Nanobody variants against a DUF1918 domain-containing protein

The target is a DUF1918 domain-containing protein from Streptomycetaceae.

Target sequence: MYREGDYVEPVDEKVRAVRHPGQILMAQPLPTGLRLTVQPFDGGLMWAMPSDSVRRAQPPPTPNP

Starting nanobody, numbered sequentially along the chain: EVQLLESGGGEVQPGGSLRLSCAASGFTLSTYAMSWYRQAPGKQREWVSIINNRGSTIYAESVKGRFTISRDNAKNTLYLQMSSLRAEDTAVYYCARLTFRRRGGRRAILFRYWGQGTLVTVKP

Folding the sequences together gives this model.
């Protein structure tokens, strides 16, 4: 379902204020889903959350290198 | 020319410590997300730790509390301090520079530029 490069954000509004939308760097198996490690689009602090606590986000309008 | 040269591997007793280095040339290390991966014999390469361009770090659960990723911007070098080493930590360790590139559709592709690797062996 989720994989590297997918755009995600936390589903919870309060968590989104701190953990910004970004790209999945790593999706690691858990007994009950995936642990997603995310690099925010703004280059800020990375965060990790269970896959059932995120939703898909819109991609940024950033050109490729 | 972009290069990543790992060093610091070797043999160590269980519970021991090693510090791996990854000297970068051809680019400014601090402007990229950098990572350590490892590959044990007969297994797939697995992620160990990431440090982003702002110094944020995250670790795989299997190494959390035992390994520390860091960098020295003046030396353009990435480090992995390993402690409390166990037999299952035996692997070739690779540093990697990470970049995202957009491809068709809505998903970016994560590209990894790999170093050559350095062998860590934890003796039984």
């Amino acid at each position: 379902m989720y994989r590297e490069g997918d755009y995600v954000e936390p589903v919870d509004e309060k968590v989104r204020a701190v953990r910004h939308p970004g790209q999945i760097l790593m999706a690691q198996p858990l007994p009950t889903g995936l642990r997603l490690t995310v690099q925010p689009f703004d280059g800020g602090l990375m965060w990790a959350m269970p896959s059932d606590s995120v939703r898909r986000a819109q991609p940024p309008p950033t050109p490729n290198p | 020319e972009v290069q990543l040269l790992e060093s610091g591997g070797g043999e160590v007793q269980p519970g021991g410590s090693l510090r791996l280095s990854c000297a970068a040339s051809g680019f400014t290390l601090s402007t990229y997300a950098m990572s350590w991966y490892r590959q044990a014999p007969g297994k797939q390469r697995e992620w160990v730790s990431i440090i982003n361009n702002r110094g944020s770090t995250i670790y795989a659960e299997s190494v959390k509390g035992r390994f520390t990723i860091s960098r020295d911007n003046a030396k353009n070098t990435l480090y992995l301090q390993m402690s409390s080493l166990r037999a299952e930590d035996t692997a070739v360790y690779y540093c990697a520079r990470l970049t995202f590139r957009r491809r068709g559709g809505r998903r970016a592709i994560l590209f990894r530029y790999w170093g050559q690797g350095t062998l860590v062996t934890v003796k039984p």

Every statement about binding is a prediction drawn from a modelled interface, so structures and outcomes alike are computed, not measured.

1. It would seem that R107L leaves predicted affinity far lower than that of the starting design. Binder R107, in CDR3, forms a salt bridge with target D6, hydrogen-bonds to the backbone of target E4 and lies against target R3, G5 and D6. With leucine, the model finds no reliable placement for the binder. The likely reason is that leucine can supply neither polar interaction, a loss that outweighs any relief from the like charge of target R3. R107 stays.

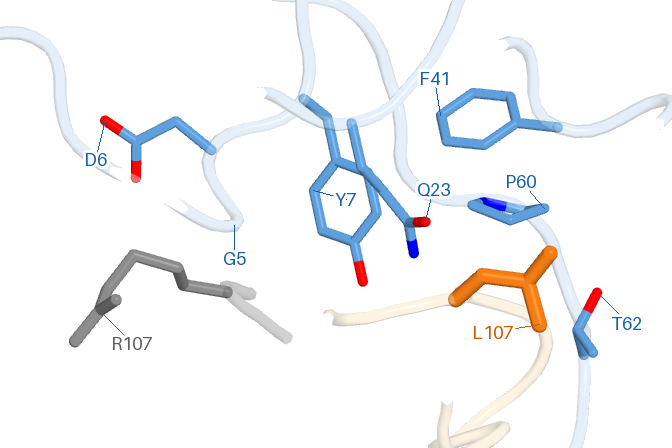
R107L laid onto the earlier pose near target G5, D6 and Y7, with the old side chain gray, the new one orange and target residues blue. The close-ups each come from a single predicted structure, whose polar contacts are dashed; the description keeps to bonds found in a majority of the models.

2. The I51Y variant is predicted to bind far less tightly than the best design so far. Binder I51, in CDR2, only grazes target M46, yet the tyrosine variant has no dependable bound pose. So small a contact does not explain the result. Perhaps the larger ring disturbs the neighbouring binder residues I50 and N52, which both engage the target. The edit is dropped.

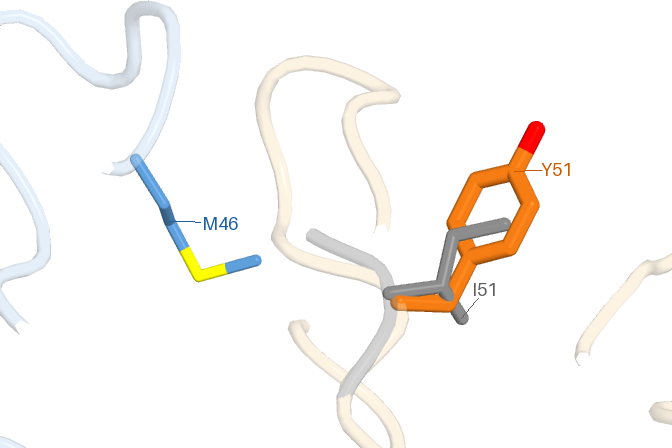
I51Y laid onto the earlier pose, beside target M46.

3. The predicted affinity of R101L seems about the same as that of the best design so far. Neither arginine nor leucine keeps a steady contact with the target at this CDR3 position, which probably explains the tolerance. Elsewhere, the backbone of binder Y59 gains a hydrogen bond to target R35, while binder R102 loses one to the backbone of target P60. R101 is retained.

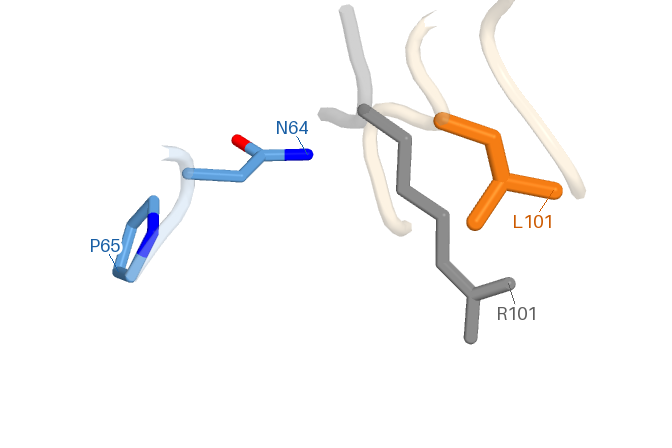
R101L, shown with target N64 and P65.

4. For S56I, the computed result is weaker binding. Binder S56, in CDR2, rests against target L45 and hydrogen-bonds to the backbone of target M46. Isoleucine might look like a good partner for a leucine, but it has no hydroxyl and needs more room. Either feature could account for the loss, although the variant's pose is too uncertain to tell. S56 stays.

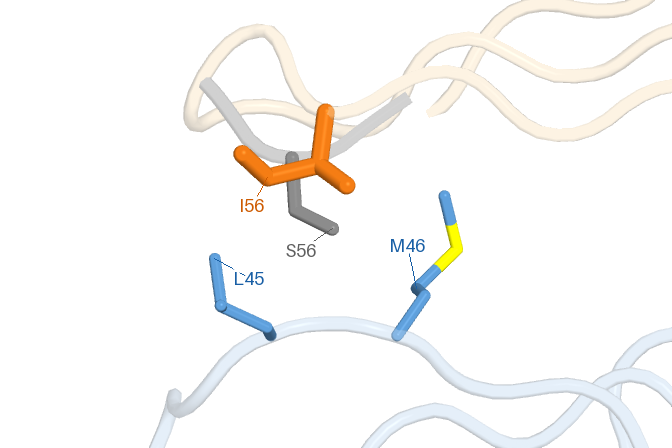
S56I, shown with target L45 and M46.

5. R102K is flagged as possibly neutral for predicted affinity. Binder R102, in CDR3, hydrogen-bonds to the backbone of target P60, whereas lysine holds no lasting contact. Meanwhile binder Y37, in the framework, comes to lie against target M26. The bond to target P60 appears dispensable, as it does in trial 3. The edit is not carried forward.

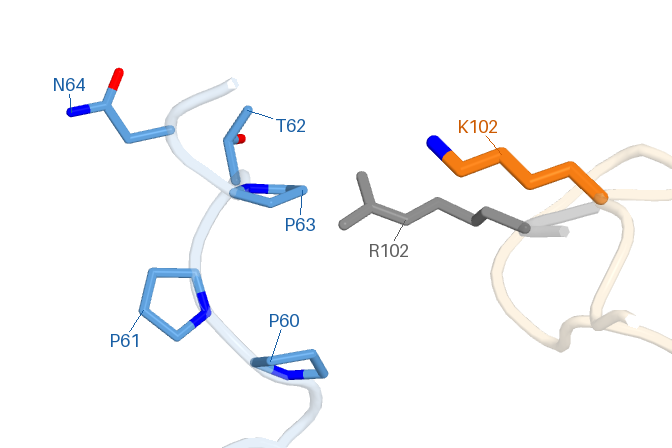
R102K, shown with the target stretch from P60 to N64.

6. With R107K, the binder is expected to bind about as before. Lysine keeps the salt bridge to target D6 but gives up arginine's other contacts. Elsewhere, binder Y37 meets target M26, binder Y59 and E61 add contacts with target R35, and binder R102 loses its hydrogen bond. Set beside R107L, this suggests that positive charge is the main requirement at the position. The starting design remains the best design so far.

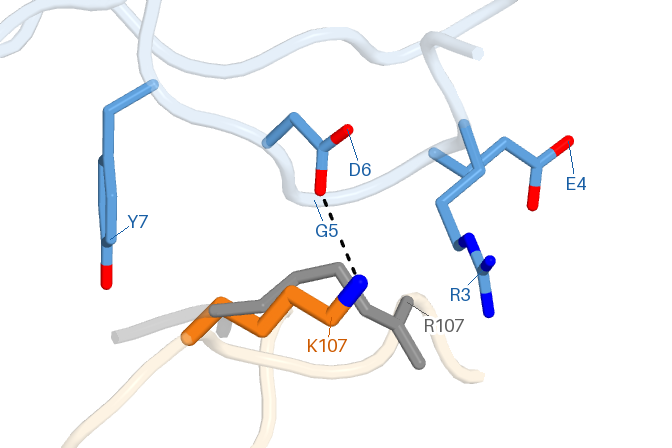
R107K, shown with target R3, E4, G5, D6 and Y7.

7. A33I would seem to leave predicted affinity higher. Alanine at this CDR1 position has no stable contact with the target, while isoleucine reaches target Q39 and packs against it. The backbone of binder Y59 also gains a hydrogen bond to target R35, and binder E61 settles against that same arginine. Those two contacts also appear with R107K without a clear benefit, so the gain more plausibly comes from isoleucine filling unused space. A33I is carried forward.

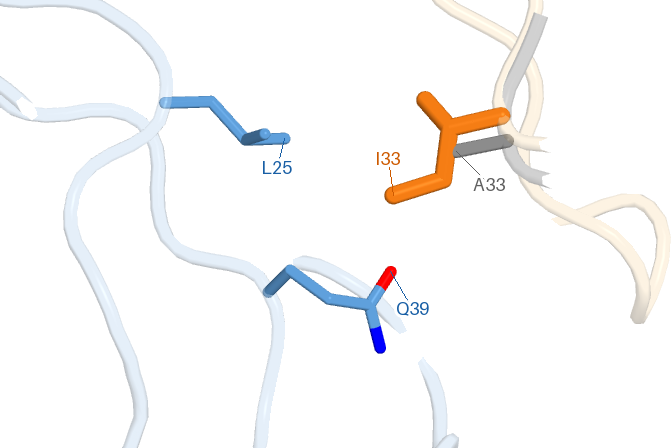
A33I, shown with target L25 and Q39.

8. The F100T variant is modelled to bind far more tightly than the best design so far. In CDR3, binder F100 presses against target Q23 and L25, which threonine only brushes. However, binder I33 and L98 now pack against target L25, and binder R112 hydrogen-bonds to its backbone. A reasonable inference is that the ring holds these residues away from the target: a side chain can make contacts and still be in the way. F100T joins A33I in the best design so far.

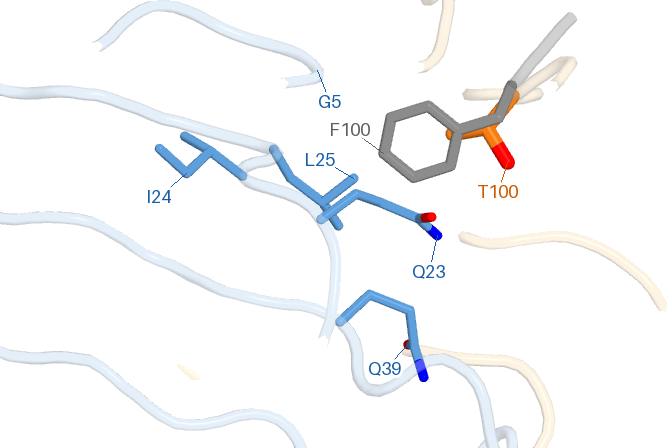
F100T, shown with target G5, Q23, I24, L25 and Q39.

9. Compared with the best design so far, N52S appears to have far lower predicted affinity. Binder N52, in CDR2, hydrogen-bonds to target Q39 and the backbone of target G44 while lying against target M46. The serine variant cannot be placed with confidence. Serine is also polar, but its short side chain probably cannot span the partners that the amide reaches. N52 stays.

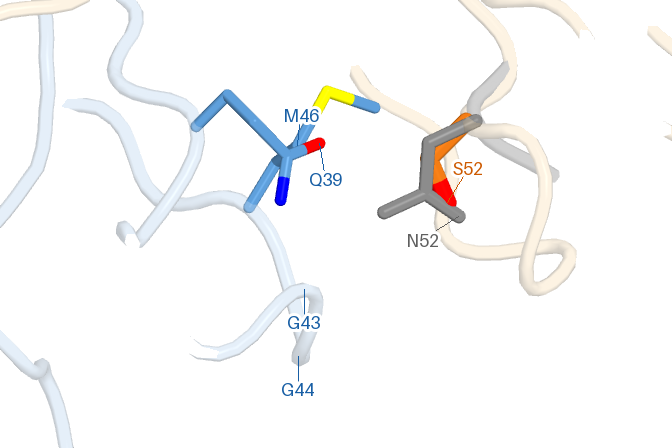
N52S laid onto the earlier pose, with target Q39, G43, G44 and M46.

10. The computation for I33S gives much weaker binding. Binder I33 sits against target L25 and Q39, and serine scarcely reaches either. Binder R112 loses its bond to the backbone of target L25, and binder R102 leaves target Y7. New contacts from binder R54 to target G43 and from binder I58 to target A48 evidently do not compensate. Since isoleucine outperforms both alanine and serine, the position seems to need nonpolar bulk. I33 is kept.

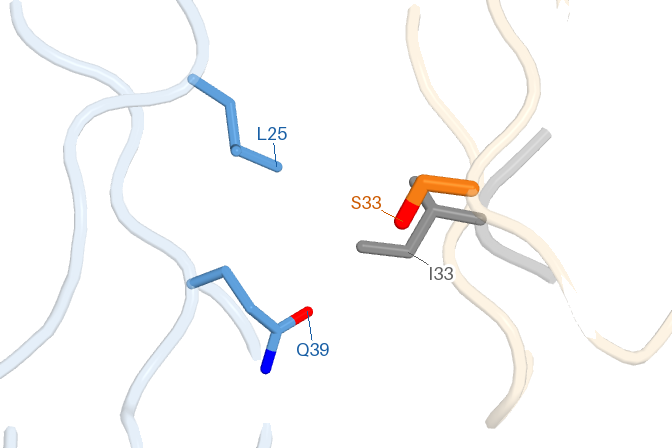
I33S, shown with target L25 and Q39.

11. G104M registers as possibly making no difference to predicted affinity. Glycine and methionine alike only skim target T62 from this CDR3 position, so the added side chain seems to find little to hold. Binder R106 and A108 gain contacts with target Y7, while binder R102 loses its bond to the backbone of target P60. G104 is retained.

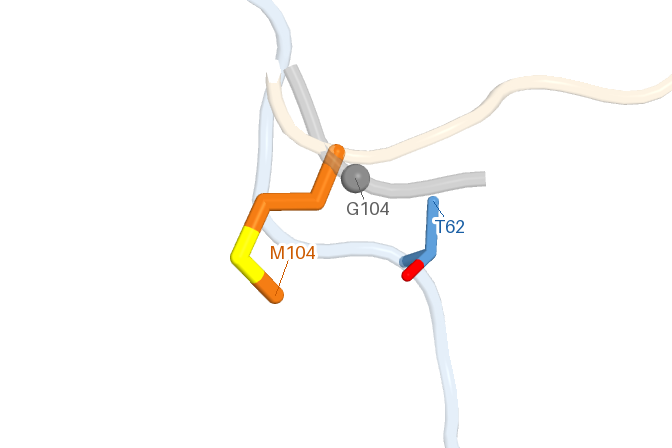
G104M, shown with target T62.

12. With I50Q, the binder is predicted to bind far less readily. Binder I50, in CDR2, lies against two hydrophobic target side chains, L25 and M46. No convincing pose emerges for the glutamine variant. Burying an amide there would presumably strip it of water without offering good hydrogen bonds in return. I50 stays.

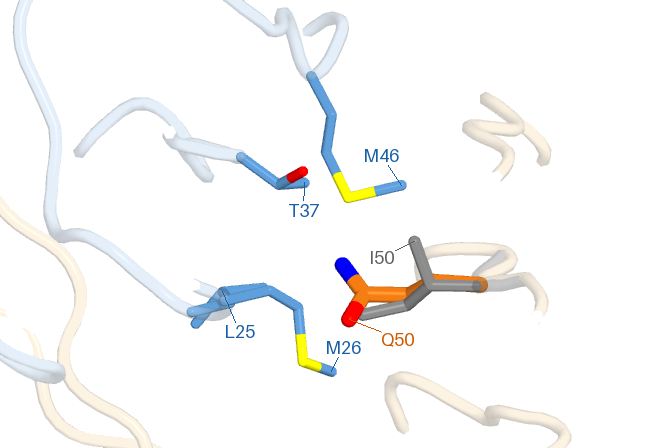
I50Q laid onto the earlier pose, with target L25, M26, T37 and M46.

13. It would seem that G104V leaves predicted affinity about where it is. Glycine's faint contact with target T62 disappears, and valine makes no steady one in its place. The backbones of binder R103 and R106 hydrogen-bond to target Y7, binder A108 packs against that tyrosine, and binder R102 again loses its bond to target P60. As with methionine, the loop appears to trade contacts for little net effect. The edit is set aside.

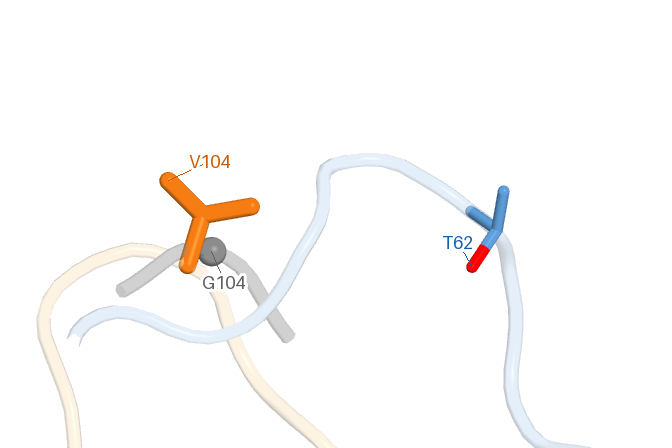
G104V, shown with target T62.

14. The S56R variant is expected to bind far less tightly than the best design so far. Serine's contact with target L45 and its bond to the backbone of target M46 give way to a complex with no well-defined pose. Arginine can donate hydrogen bonds, so that ability alone is apparently not enough. Together with S56I, the result points to a need for a small polar group close to the target backbone. S56 is kept.

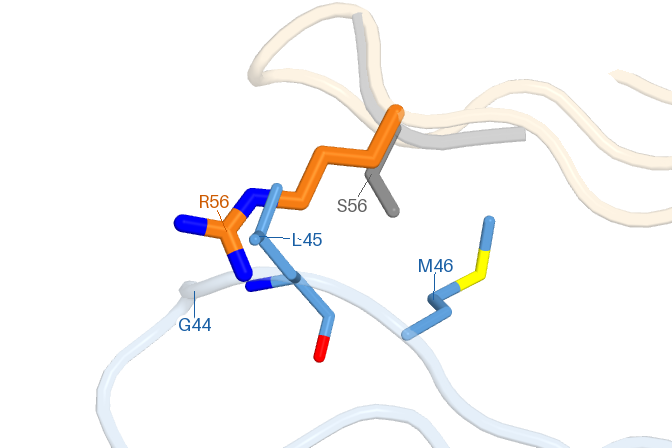
S56R laid onto the earlier pose, with target G44, L45 and M46.

15. Seemingly, the modelled affinity of T100A matches that of the best design so far. Threonine lightly touches target Q23 and L25, while alanine packs against target Q23. Binder R54 also gains a hydrogen bond to the backbone of target G43. The hydroxyl thus looks unnecessary, which supports the idea that F100T helps by removing bulk. T100 stays.

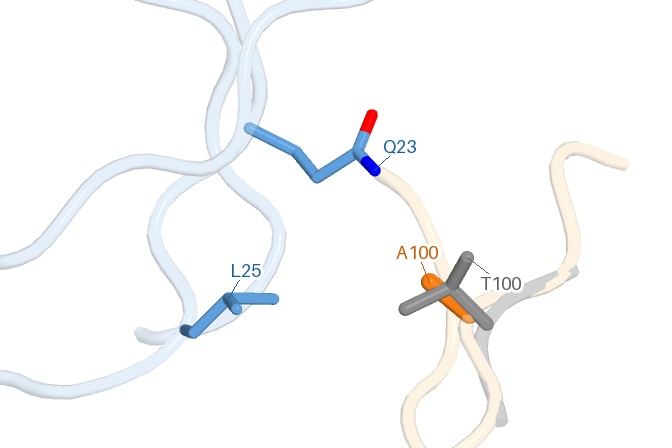
T100A, shown with target Q23 and L25.

16. Much weaker binding is computed for R107D. In the best design so far, binder R107 lies against target R3 and G5 and forms a salt bridge with target D6. The aspartate variant yields no trustworthy pose. An acid might be expected to suit target R3, but it would also face target D6, with target E4 nearby. Across arginine, lysine, leucine and aspartate, only the positive side chains sustain predicted binding. R107 is retained.

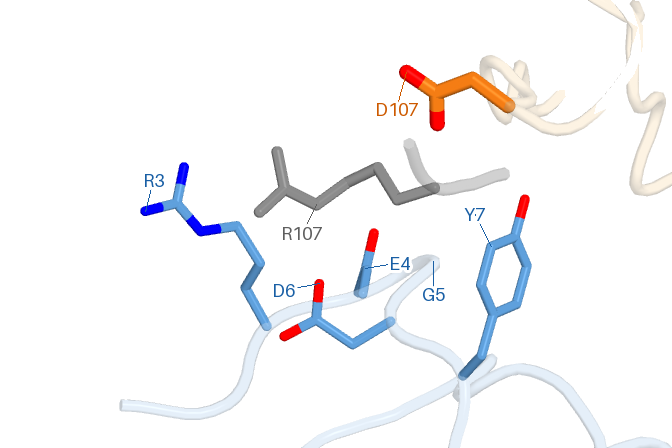
R107D laid onto the earlier pose, with target R3, E4, G5, D6 and Y7.

17. R54E is flagged for a possible large loss of predicted affinity. Binder R54, in CDR2, rests against target G44, and with glutamate the binder's placement becomes uncertain. That contact alone hardly explains so large an effect. Target D42 lies in the same loop, so charge repulsion is a plausible cause, although the arginine forms no salt bridge with it. The edit is dropped.

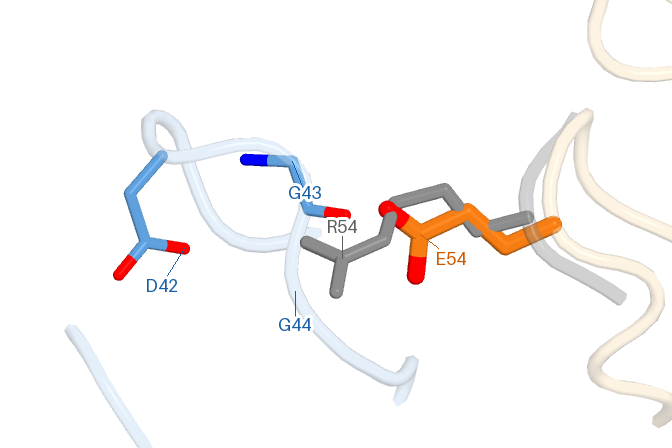
R54E, shown with target D42, G43 and G44.

The best design of the series is A33I+F100T, which has a confidently modelled interface and is predicted to bind far more tightly than the starting design.

Its sequence: EVQLLESGGGEVQPGGSLRLSCAASGFTLSTYIMSWYRQAPGKQREWVSIINNRGSTIYAESVKGRFTISRDNAKNTLYLQMSSLRAEDTAVYYCARLTTRRRGGRRAILFRYWGQGTLVTVKP

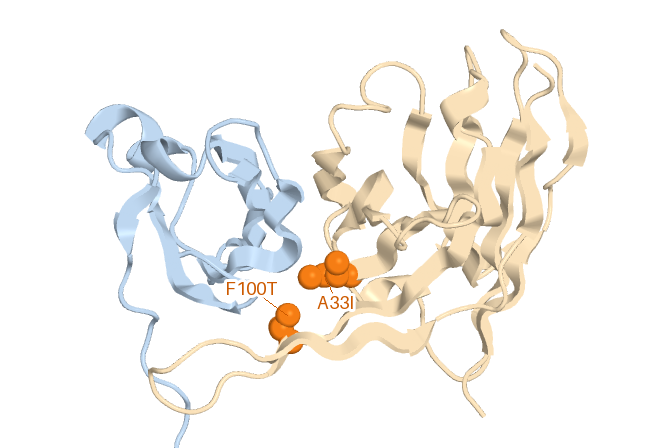
The whole final complex, with the target pale blue, the binder pale orange and the side chains changed by A33I+F100T as orange spheres.

The predictions favor a binder that covers the exposed strand residues of the target, especially L25 and M46, with well-fitted nonpolar side chains. Isoleucine is preferred at binder positions 33 and 50, and binder L98 and L110 also meet target L25. Binder position 100 does best with a small residue, threonine or alanine, apparently so that the others can close in. Binder Y37 and W47 extend the packing to target M26, and binder I58 covers target T37, M46 and W47, though no trial tests these positions.

Around this patch, the predictions favor specific polar groups: the amide of binder N52 for target Q39 and G44, the small hydroxyl of binder S56 for the backbone of target M46, and arginine or lysine at binder position 107 for target D6. The model also shows untested salt bridges from binder E61 to target R35 and from binder R112 to target E4.

On the binder, the predictions argue against an acid at 54 or 107, loss of charge at 107, a polar replacement at 33 or 50, a shorter side chain at 52, tyrosine at 51, and bulk at 56 or 100. Binder positions 101, 102 and 104 tolerate the edits tried but show no predicted gain from them.